# Reading an antibody interface with CHERP

The starting design is an antibody Fv with no dependable predicted position on its target, human calcium homeostasis endoplasmic reticulum protein (CHERP). Structures and outcomes alike are computed, so every verdict rests on a prediction rather than an assay.

Target sequence: ETQLDMNEFDNLLQPIIDTCTKDAISAGKNWMFSNAKSPPHCELMAGHLRNRITADGAHFELRLHLIYLINDVLHHCQRKQARELLAALQKVVVPIYCTSFLAVEEDKQQKIARLLQLWEKNGYFDDSIIQQLQSPALGLG

Starting design: VH: EVQLVQSGAEVKKPGESLRISCKGSGYTFTSYFIHWVRQAPGQGLEWMGAINPSGGTTGYNQKFKGRVTISADKSISTAYLQWSSLKASDTAMYYCARDFWEGYEGYFDYWGQGTLVTVSS VL: AIQLTQSPSSLSASVGDRVTITCSATEIVNYLYWYLQKPGQSPQLLIYDASNRATGVPDRFSGSGSGTDFTLKISRVEAEDVGVYYCQQWLDYPLTFGQGTKVEIK

This is the structural model for those sequences.
Amino acid sequence: ETQLDMNEFDNLLQPIIDTCTKDAISAGKNWMFSNAKSPPHCELMAGHLRNRITADGAHFELRLHLIYLINDVLHHCQRKQARELLAALQKVVVPIYCTSFLAVEEDKQQKIARLLQLWEKNGYFDDSIIQQLQSPALGLG
Amino acid sequence: EVQLVQSGAEVKKPGESLRISCKGSGYTFTSYFIHWVRQAPGQGLEWMGAINPSGGTTGYNQKFKGRVTISADKSISTAYLQWSSLKASDTAMYYCARDFWEGYEGYFDYWGQGTLVTVSS
Amino acid sequence: AIQLTQSPSSLSASVGDRVTITCSATEIVNYLYWYLQKPGQSPQLLIYDASNRATGVPDRFSGSGSGTDFTLKISRVEAEDVGVYYCQQWLDYPLTFGQGTKVEIK
């Protein structure tokens, strides 16, 4: 049975949103890995992050800081060969990135675009996903 | 301007205790981790551990765990590296460094001037 | 722990020479950094995230590489470039440095 304590997850996300320290990101990442028990569990966590980041009215710091959490999780998925969690994040990264990129002006867009450069270099996503991220308006379909 | 100022050089004997300090200024001390890096004479750099001054959370290189204590006093913006019992092999230059971290990048953007610790009979 | 191996361990160059230093990691690292420690000084950051120059670093310094293999190049070395160069990974604790490459300018 797929069960996750989303209140607990949100309690860990809030410090990331507010202050975005390494400790806060590590706590969120560790919780996600502890709860990555099956593909449905991974999809619930990834979907929750998508919903929080793409919500109408989400401010930029919330979006950016939670994308930083996703970046740290992607990094550790590759190192730990956590294929199910990686696959779940791959399913939601396009709306997450593109919504966040399109919501802001150039200087903030550069912060988000820097992450895309890292994701390309590190090979987290296939060419189809990268092409969508590189063309944000087309990525939101 | 950001500065990390370390305590002065120390000459000690094996078995003695020692605490050296690293005072940060020009920035919000509790917003950045402080790391300790050692450099034995003629050798390279070796990471020892780190502290988050906001909550006091520490992480150690396993090689030094139990041998040293990293602490901080945020009221005076100071981090510490402490030995309860020095060995001759602890002779080294010790640097503190502030980590810059923005979600995905972590590097040492400012370094203290170093504290030379000499442990000999 | 992730080990970083630099090559060469030391070199001697004339002003104007091209200098190439390599860093090989025992695991794939995504965050690689280069520092210069000039004689008698603390280390200072040159390159972050493999290829980006830190503020104030001359454009004769460049970094490249990904995965396990990284390169630092000095296109035309100057007398002030003397010192020991270190690569460093930030993938996982313990943070580790390469053993260093000593560059002398003759």
């Amino acid at each position: 049975e797929t069960q996750l304590d989303m209140n607990e997850f949100d309690n860990l996300l809030q410090p990331i949103i507010d202050t975005c320290t390494k400790d806060a990101i590590s706590a969120g990442k560790n919780w996600m890995f502890s709860n990555a028990k099956s593909p449905p569990h991974c999809e619930l966590m990834a979907g929750h992050l998508r919903n929080r980041i793409t919500a109408d009215g989400a401010h930029f710091e919330l979006r950016l800081h939670l994308i930083y959490l996703i970046n740290d999780v992607l990094h550790h998925c590759q190192r730990k060969q956590a294929r199910e969690l990686l696959a779940a994040l791959q399913k939601v990264v396009v709306p997450i990135y593109c919504t966040s990129f399109l919501a802001v002006e150039e200087d903030k867009q550069q912060k988000i675009a820097r992450l895309l450069q890292l994701w390309e270099k590190n090979g987290y996503f296939d060419d189809s996903i990268i092409q969508q991220l590189q063309s944000p308006a087309l990525g939101l379909g | 301007e950001v500065q990390l100022v370390q305590s002065g050089a120390e000459v000690k004997k094996p078995g003695e205790s020692l605490r050296i300090s690293c005072k940060g200024s020009g920035y919000t001390f509790t917003s950045y981790f402080i790391h300790w890096v050692r450099q034995a004479p003629g050798q390279g750099l070796e990471w020892m551990g780190a502290i988050n001054p906001s909550g006091g959370t520490t992480g150690y290189n396993q090689k030094f765990k139990g041998r040293v204590t990293i602490s901080a006093d945020k009221s005076i913006s100071t981090a510490y590296l402490q030995w309860s019992s020095l060995k001759a092999s602890d002779t080294a230059m010790y640097y503190c460094a502030r980590d810059f971290w923005e979600g995905y990048e972590g590097y040492f953007d400012y370094w203290g001037q170093g504290t030379l610790v000499t442990v000999s009979s | 722990a992730i080990q970083l191996t630099q090559s060469p361990s030391s070199l001697s160059a004339s002003v104007g020479d091209r200098v190439t230093i390599t860093c090989s990691a025992t695991e794939i690292v995504n965050y690689l950094y280069w520092y210069l420690q000039k004689p008698g000084q603390s280390p200072q950051l040159l390159i972050y995230d493999a290829s980006n120059r830190a503020t104030g670093v001359p454009d004769r310094f460049s970094g490249s590489g990904s995965g396990t293999d990284f390169t630092l190049k000095i296109s035309r070395v100057e007398a002030e470039d003397v010192g020991v160069y270190y690569c460093q990974q930030w993938l996982d604790y313990p943070l580790t440095f390469g053993q260093g490459t000593k560059v002398e300018i003759k």

Binder residues are marked VH or VL and numbered sequentially along each chain. Each variant is built on the running best, initially the starting design, and compared with it.

## 1. VH G106->S

Q: What does VH G106->S do in CDR-H3?

A: It is expected to make little difference, and glycine stays. Serine adds a small hydroxyl group, but neither version docks reliably, so there are no contacts to compare.

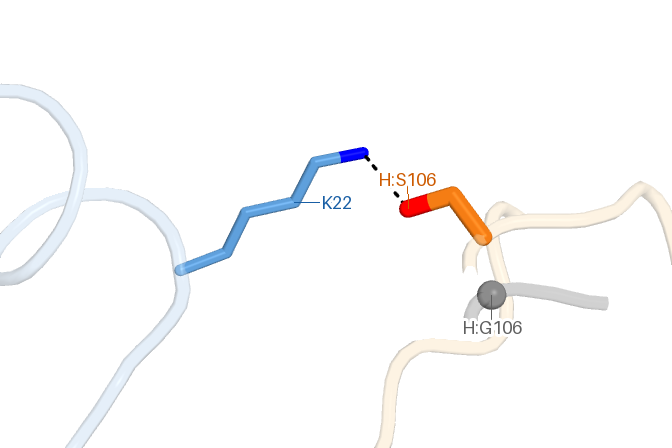
VH G106->S is shown with target K22, with the old side chain gray, the new one orange and target residues blue. The close-ups each come from a single predicted structure, whose polar contacts are dashed; the text counts only contacts that most of the models share.

## 2. VH G106->R + VL N30->L

Q: How does VH G106->R + VL N30->L fare, pairing CDR-H3 with CDR-L1?

A: The pair is expected to hurt and is dropped. It adds a positive charge and swaps an amide for a hydrophobic group. With no trustworthy pose before or after, contacts cannot explain the loss, and neither mutation can be singled out.

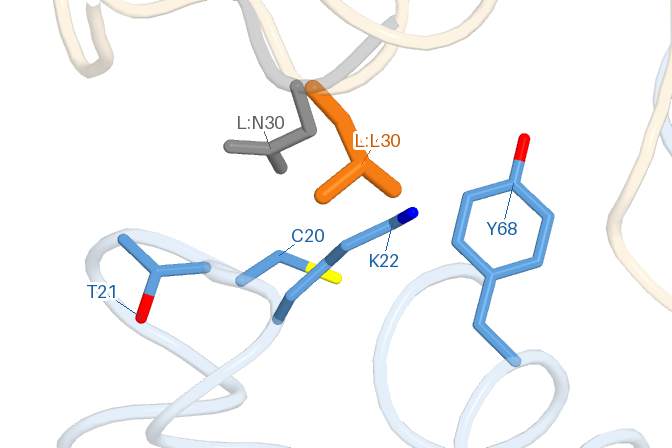
VL N30->L is shown with target C20, T21, K22 and Y68, the old binder overlaid on the new pose.

## 3. VH G106->E + VL I28->Q

Q: What follows from VH G106->E + VL I28->Q, in the same two loops?

A: This combination is expected to help greatly and becomes the running best. The binder now takes a definite position, with VH E106 forming a salt bridge to target K22, while VL Q28 makes no consistent target contact. Charge pairing is a plausible cause, though this variant does not separate the two mutations.

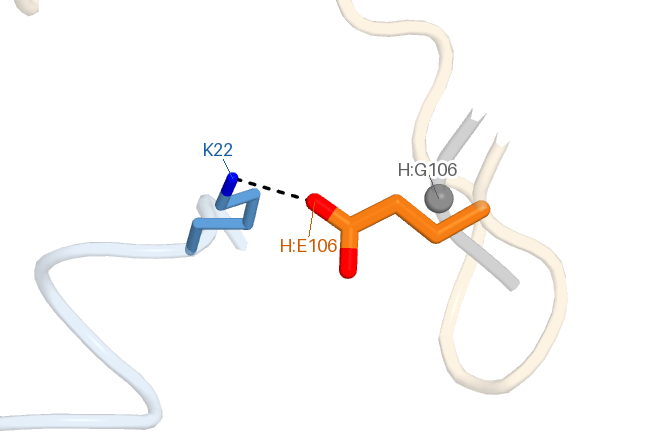
VH G106->E is shown with target K22.

## 4. VL N30->Q

Q: What happens when VL N30->Q lengthens a CDR-L1 amide by one carbon?

A: It is expected to hurt, with some doubt, so asparagine stays. VL N30 hydrogen-bonds to target H75 and Y124 and rests against H75 and N122, whereas glutamine only grazes H75. VH E102 gains contact with target Y68, but VL contacts with target R79, L118 and K121 are lost. The shorter amide seems to suit the spacing here.

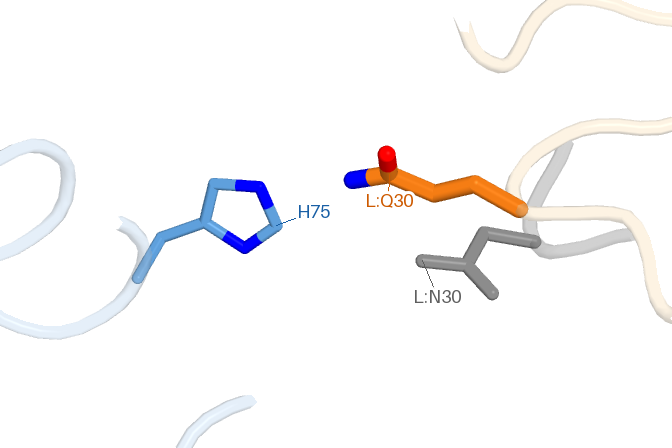
VL N30->Q is shown with target H75, the old binder overlaid on the new pose.

## 5. VH W101->V

Q: How does the design respond to VH W101->V in CDR-H3?

A: Valine is expected to hurt badly and is rejected. Tryptophan lies against target C20, T21, K22 and I25, where a loop meets a helix, and the variant loses its defined pose. Valine is hydrophobic too, but presumably too small to cover this patch.

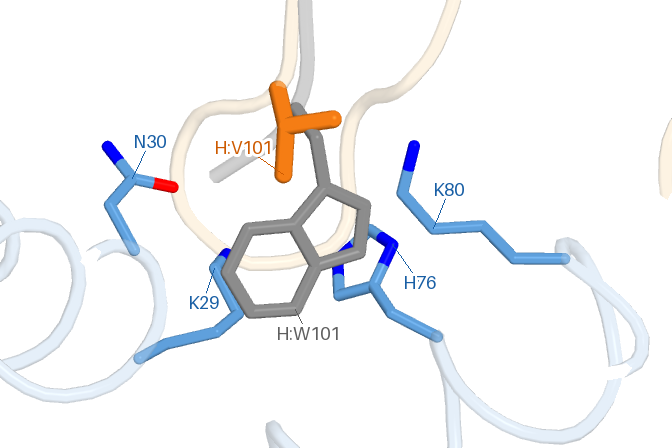
VH W101->V is shown with target K29, N30, H76 and K80, the old binder overlaid on the new pose.

## 6. VH E106->Q

Q: What does VH E106->Q, an acid-to-amide swap in CDR-H3, do?

A: This mutation is expected to hurt severely, so glutamate is retained. Glutamine has nearly the same shape but cannot form the salt bridge to target K22, and the binder's placement becomes uncertain. Because nothing else was mutated, the result points to the negative charge itself.

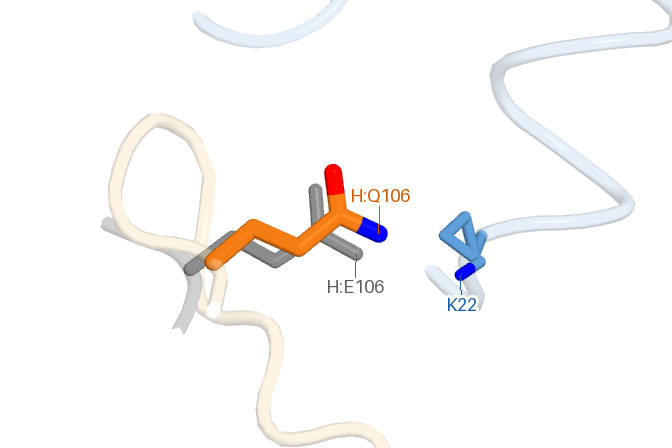
VH E106->Q is shown with target K22.

## 7. VL L91->D

Q: What comes of VL L91->D in CDR-L3?

A: Aspartate is expected to help a great deal and joins the running best. Like leucine, it sits against target H75 and R79 and hydrogen-bonds to H75 through the backbone. Elsewhere, VH Y104 now meets target K111 and VL Q28 hydrogen-bonds to target Q78, while VL D49 loses a backbone bond to target K121. The unchanged local contacts do not explain the gain, although an acid may suit the positive R79 better than a hydrocarbon does.

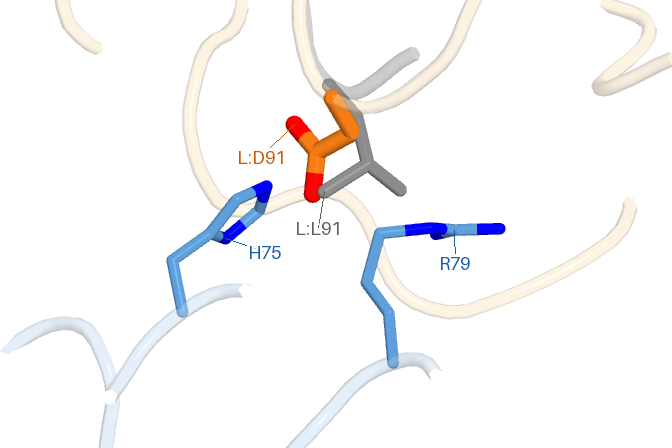
VL L91->D is shown with target H75 and R79.

## 8. VH F33->W

Q: How does VH F33->W, a larger ring in CDR-H1, compare?

A: No real change is expected, and phenylalanine remains. Both rings contact target K22 and D23. Tryptophan adds a hydrogen bond to D23, and framework residue VL Y48 gains one to target R114. Lost packing, of VH Y104 with target K111 and VH E106 with K22, may offset these additions.

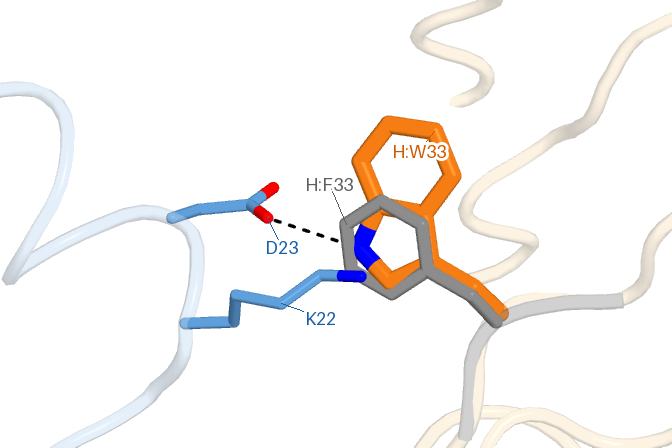
VH F33->W is shown with target K22 and D23.

## 9. VL D92->E

Q: What is the effect of VL D92->E in CDR-L3?

A: The prediction is a tie, so aspartate stays. Either acid lies against target R79 and forms a salt bridge with it, suggesting that this position tolerates both lengths. VL D91 also gains a bridge to R79, while VH F33 loses contact with target D23.

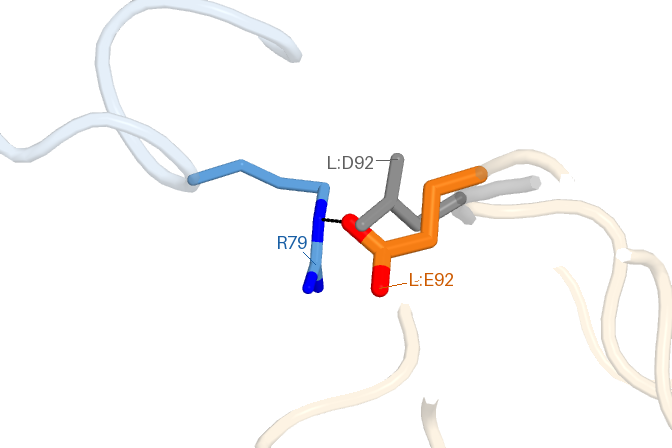
VL D92->E is shown with target R79.

## 10. VH F33->E

Q: What if VH F33->E puts an acid in CDR-H1?

A: It is expected neither to help nor to hurt, and is not kept. Ring packing against target K22 and D23 gives way to a salt bridge with K22, but the acid also lies near the negative D23. Attraction and repulsion may roughly cancel. New VL contacts with target N71, R114 and K121 bring no net advantage.

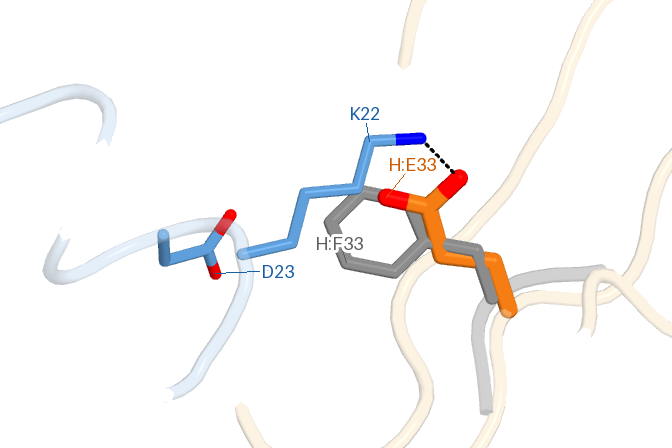
VH F33->E is shown with target K22 and D23.

## 11. VH F33->Y

Q: Where does VH F33->Y, which adds a hydroxyl to that ring, land?

A: Tyrosine is expected to help slightly and is carried forward. It preserves the packing against target K22 and D23 and hydrogen-bonds to D23. VL Y48 gains a bond to target R114, while VH E106 loses packing with K22. Tryptophan made the same new bonds without benefit, so tyrosine's edge may lie in also sparing the contact between VH Y104 and target K111.

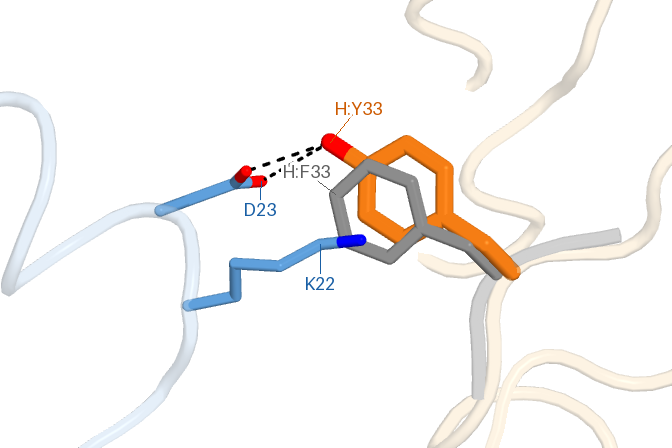
VH F33->Y is shown with target K22 and D23.

## 12. VL N52->Y

Q: What does VL N52->Y do in CDR-L2?

A: The expected effect is neutral, leaving the running best unchanged. Asparagine only brushes target R114, whereas tyrosine leans on it and hydrogen-bonds to target Q117. VH E105 and VL D49 also gain contacts with R114, but VL Y48 loses its bond there and VL D91 loses packing with target R79. Gains and losses appear to balance.

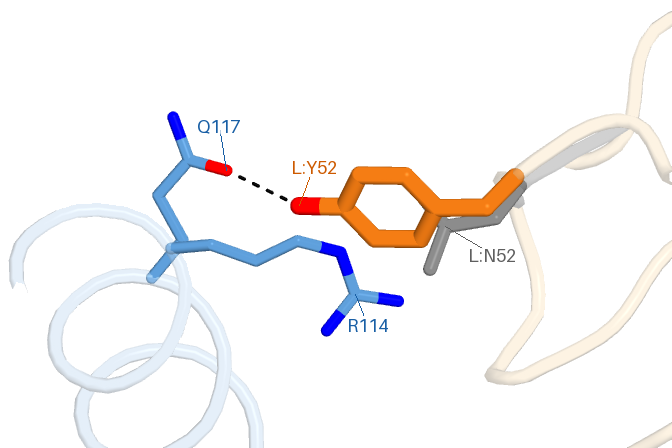
VL N52->Y is shown with target R114 and Q117.

## 13. VL D49->Y + VL D91->H

Q: How does VL D49->Y + VL D91->H fare, replacing acids in CDR-L2 and CDR-L3?

A: The pair is predicted to come out about level, and neither mutation is kept. VL D49 scarcely reaches target K121, while tyrosine makes a backbone hydrogen bond to it and contacts target L118. Histidine retains the contacts with target H75 and R79, except the R79 salt bridge that VL D91 makes in the running best. Bridges from VH E105 to target R114 and VL E27 to R79 also disappear. One mutation could be compensating for the other, or VL 91 may not need an acid.

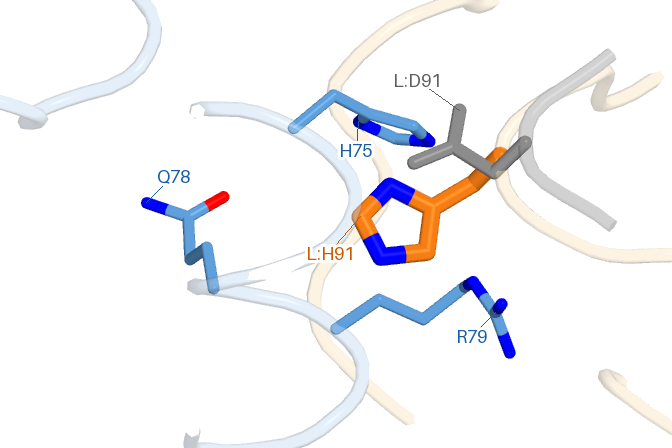
VL D91->H is shown with target H75, Q78 and R79.

## 14. VH W101->D + VL A50->Q

Q: What results from VH W101->D + VL A50->Q, in CDR-H3 and CDR-L2?

A: Together they are expected to hurt greatly, and both are discarded. Beforehand, VH W101 covers target C20, T21, K22 and I25, and VL A50 just skims target K121. Afterward, no reliable pose remains. Losing the ring is the likelier cause, given the valine result, but the glutamine is not tested alone.

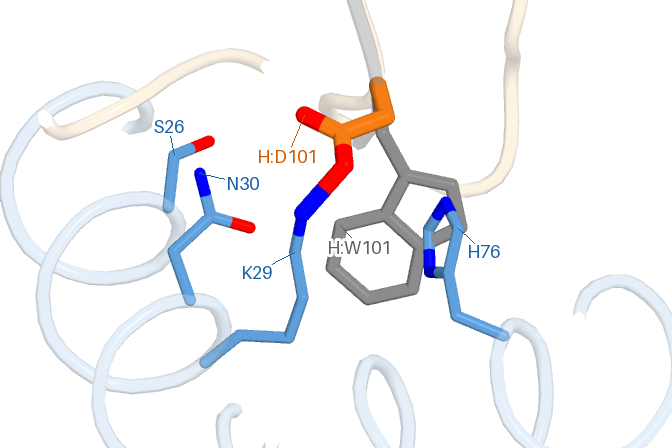
VH W101->D is shown with target S26, K29, N30 and H76, the old binder overlaid on the new pose.

## What the predictions favor

The overall best is variant 11, carrying VH F33->Y + VH G106->E + VL I28->Q + VL L91->D. It ranks far above the start and has a confidently predicted interface.

Final design: VH: EVQLVQSGAEVKKPGESLRISCKGSGYTFTSYYIHWVRQAPGQGLEWMGAINPSGGTTGYNQKFKGRVTISADKSISTAYLQWSSLKASDTAMYYCARDFWEGYEEYFDYWGQGTLVTVSS VL: AIQLTQSPSSLSASVGDRVTITCSATEQVNYLYWYLQKPGQSPQLLIYDASNRATGVPDRFSGSGSGTDFTLKISRVEAEDVGVYYCQQWDDYPLTFGQGTKVEIK

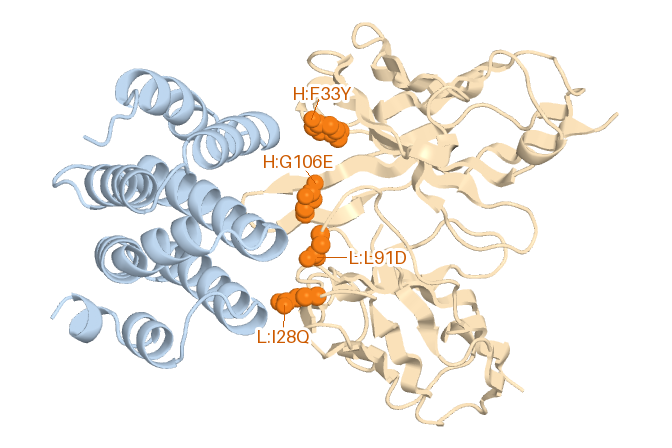
The whole final complex is shown with the target pale blue, the binder pale orange and side chains that differ from the start as orange spheres.

Around target K22, the predictions favor rings and acids: a broad aromatic at VH 101, a negative charge at VH 106 alongside VH D99, and, more mildly, tyrosine at VH 33 reaching target D23. Further along CDR-H3, VH Y104 lies against target Y68, K111, R114, L115 and L118, while VH E102 and E105 pair with target K111 and R114 respectively, though no variant tests these three positions.

On VL, they favor a short amide at 30 for target H75 and Y124, and aspartate over leucine at 91. VL D91 joins VL E27 and either acid at VL 92 around target R79. VL Q28 hydrogen-bonds to target Q78 and the N122 backbone, but its separate contribution is unknown.

The predictions argue against shrinking VH W101, neutralizing VH E106 and, less firmly, lengthening VL N30. Added CDR-L2 contacts bring no expected gain in these variants, where others are lost in exchange.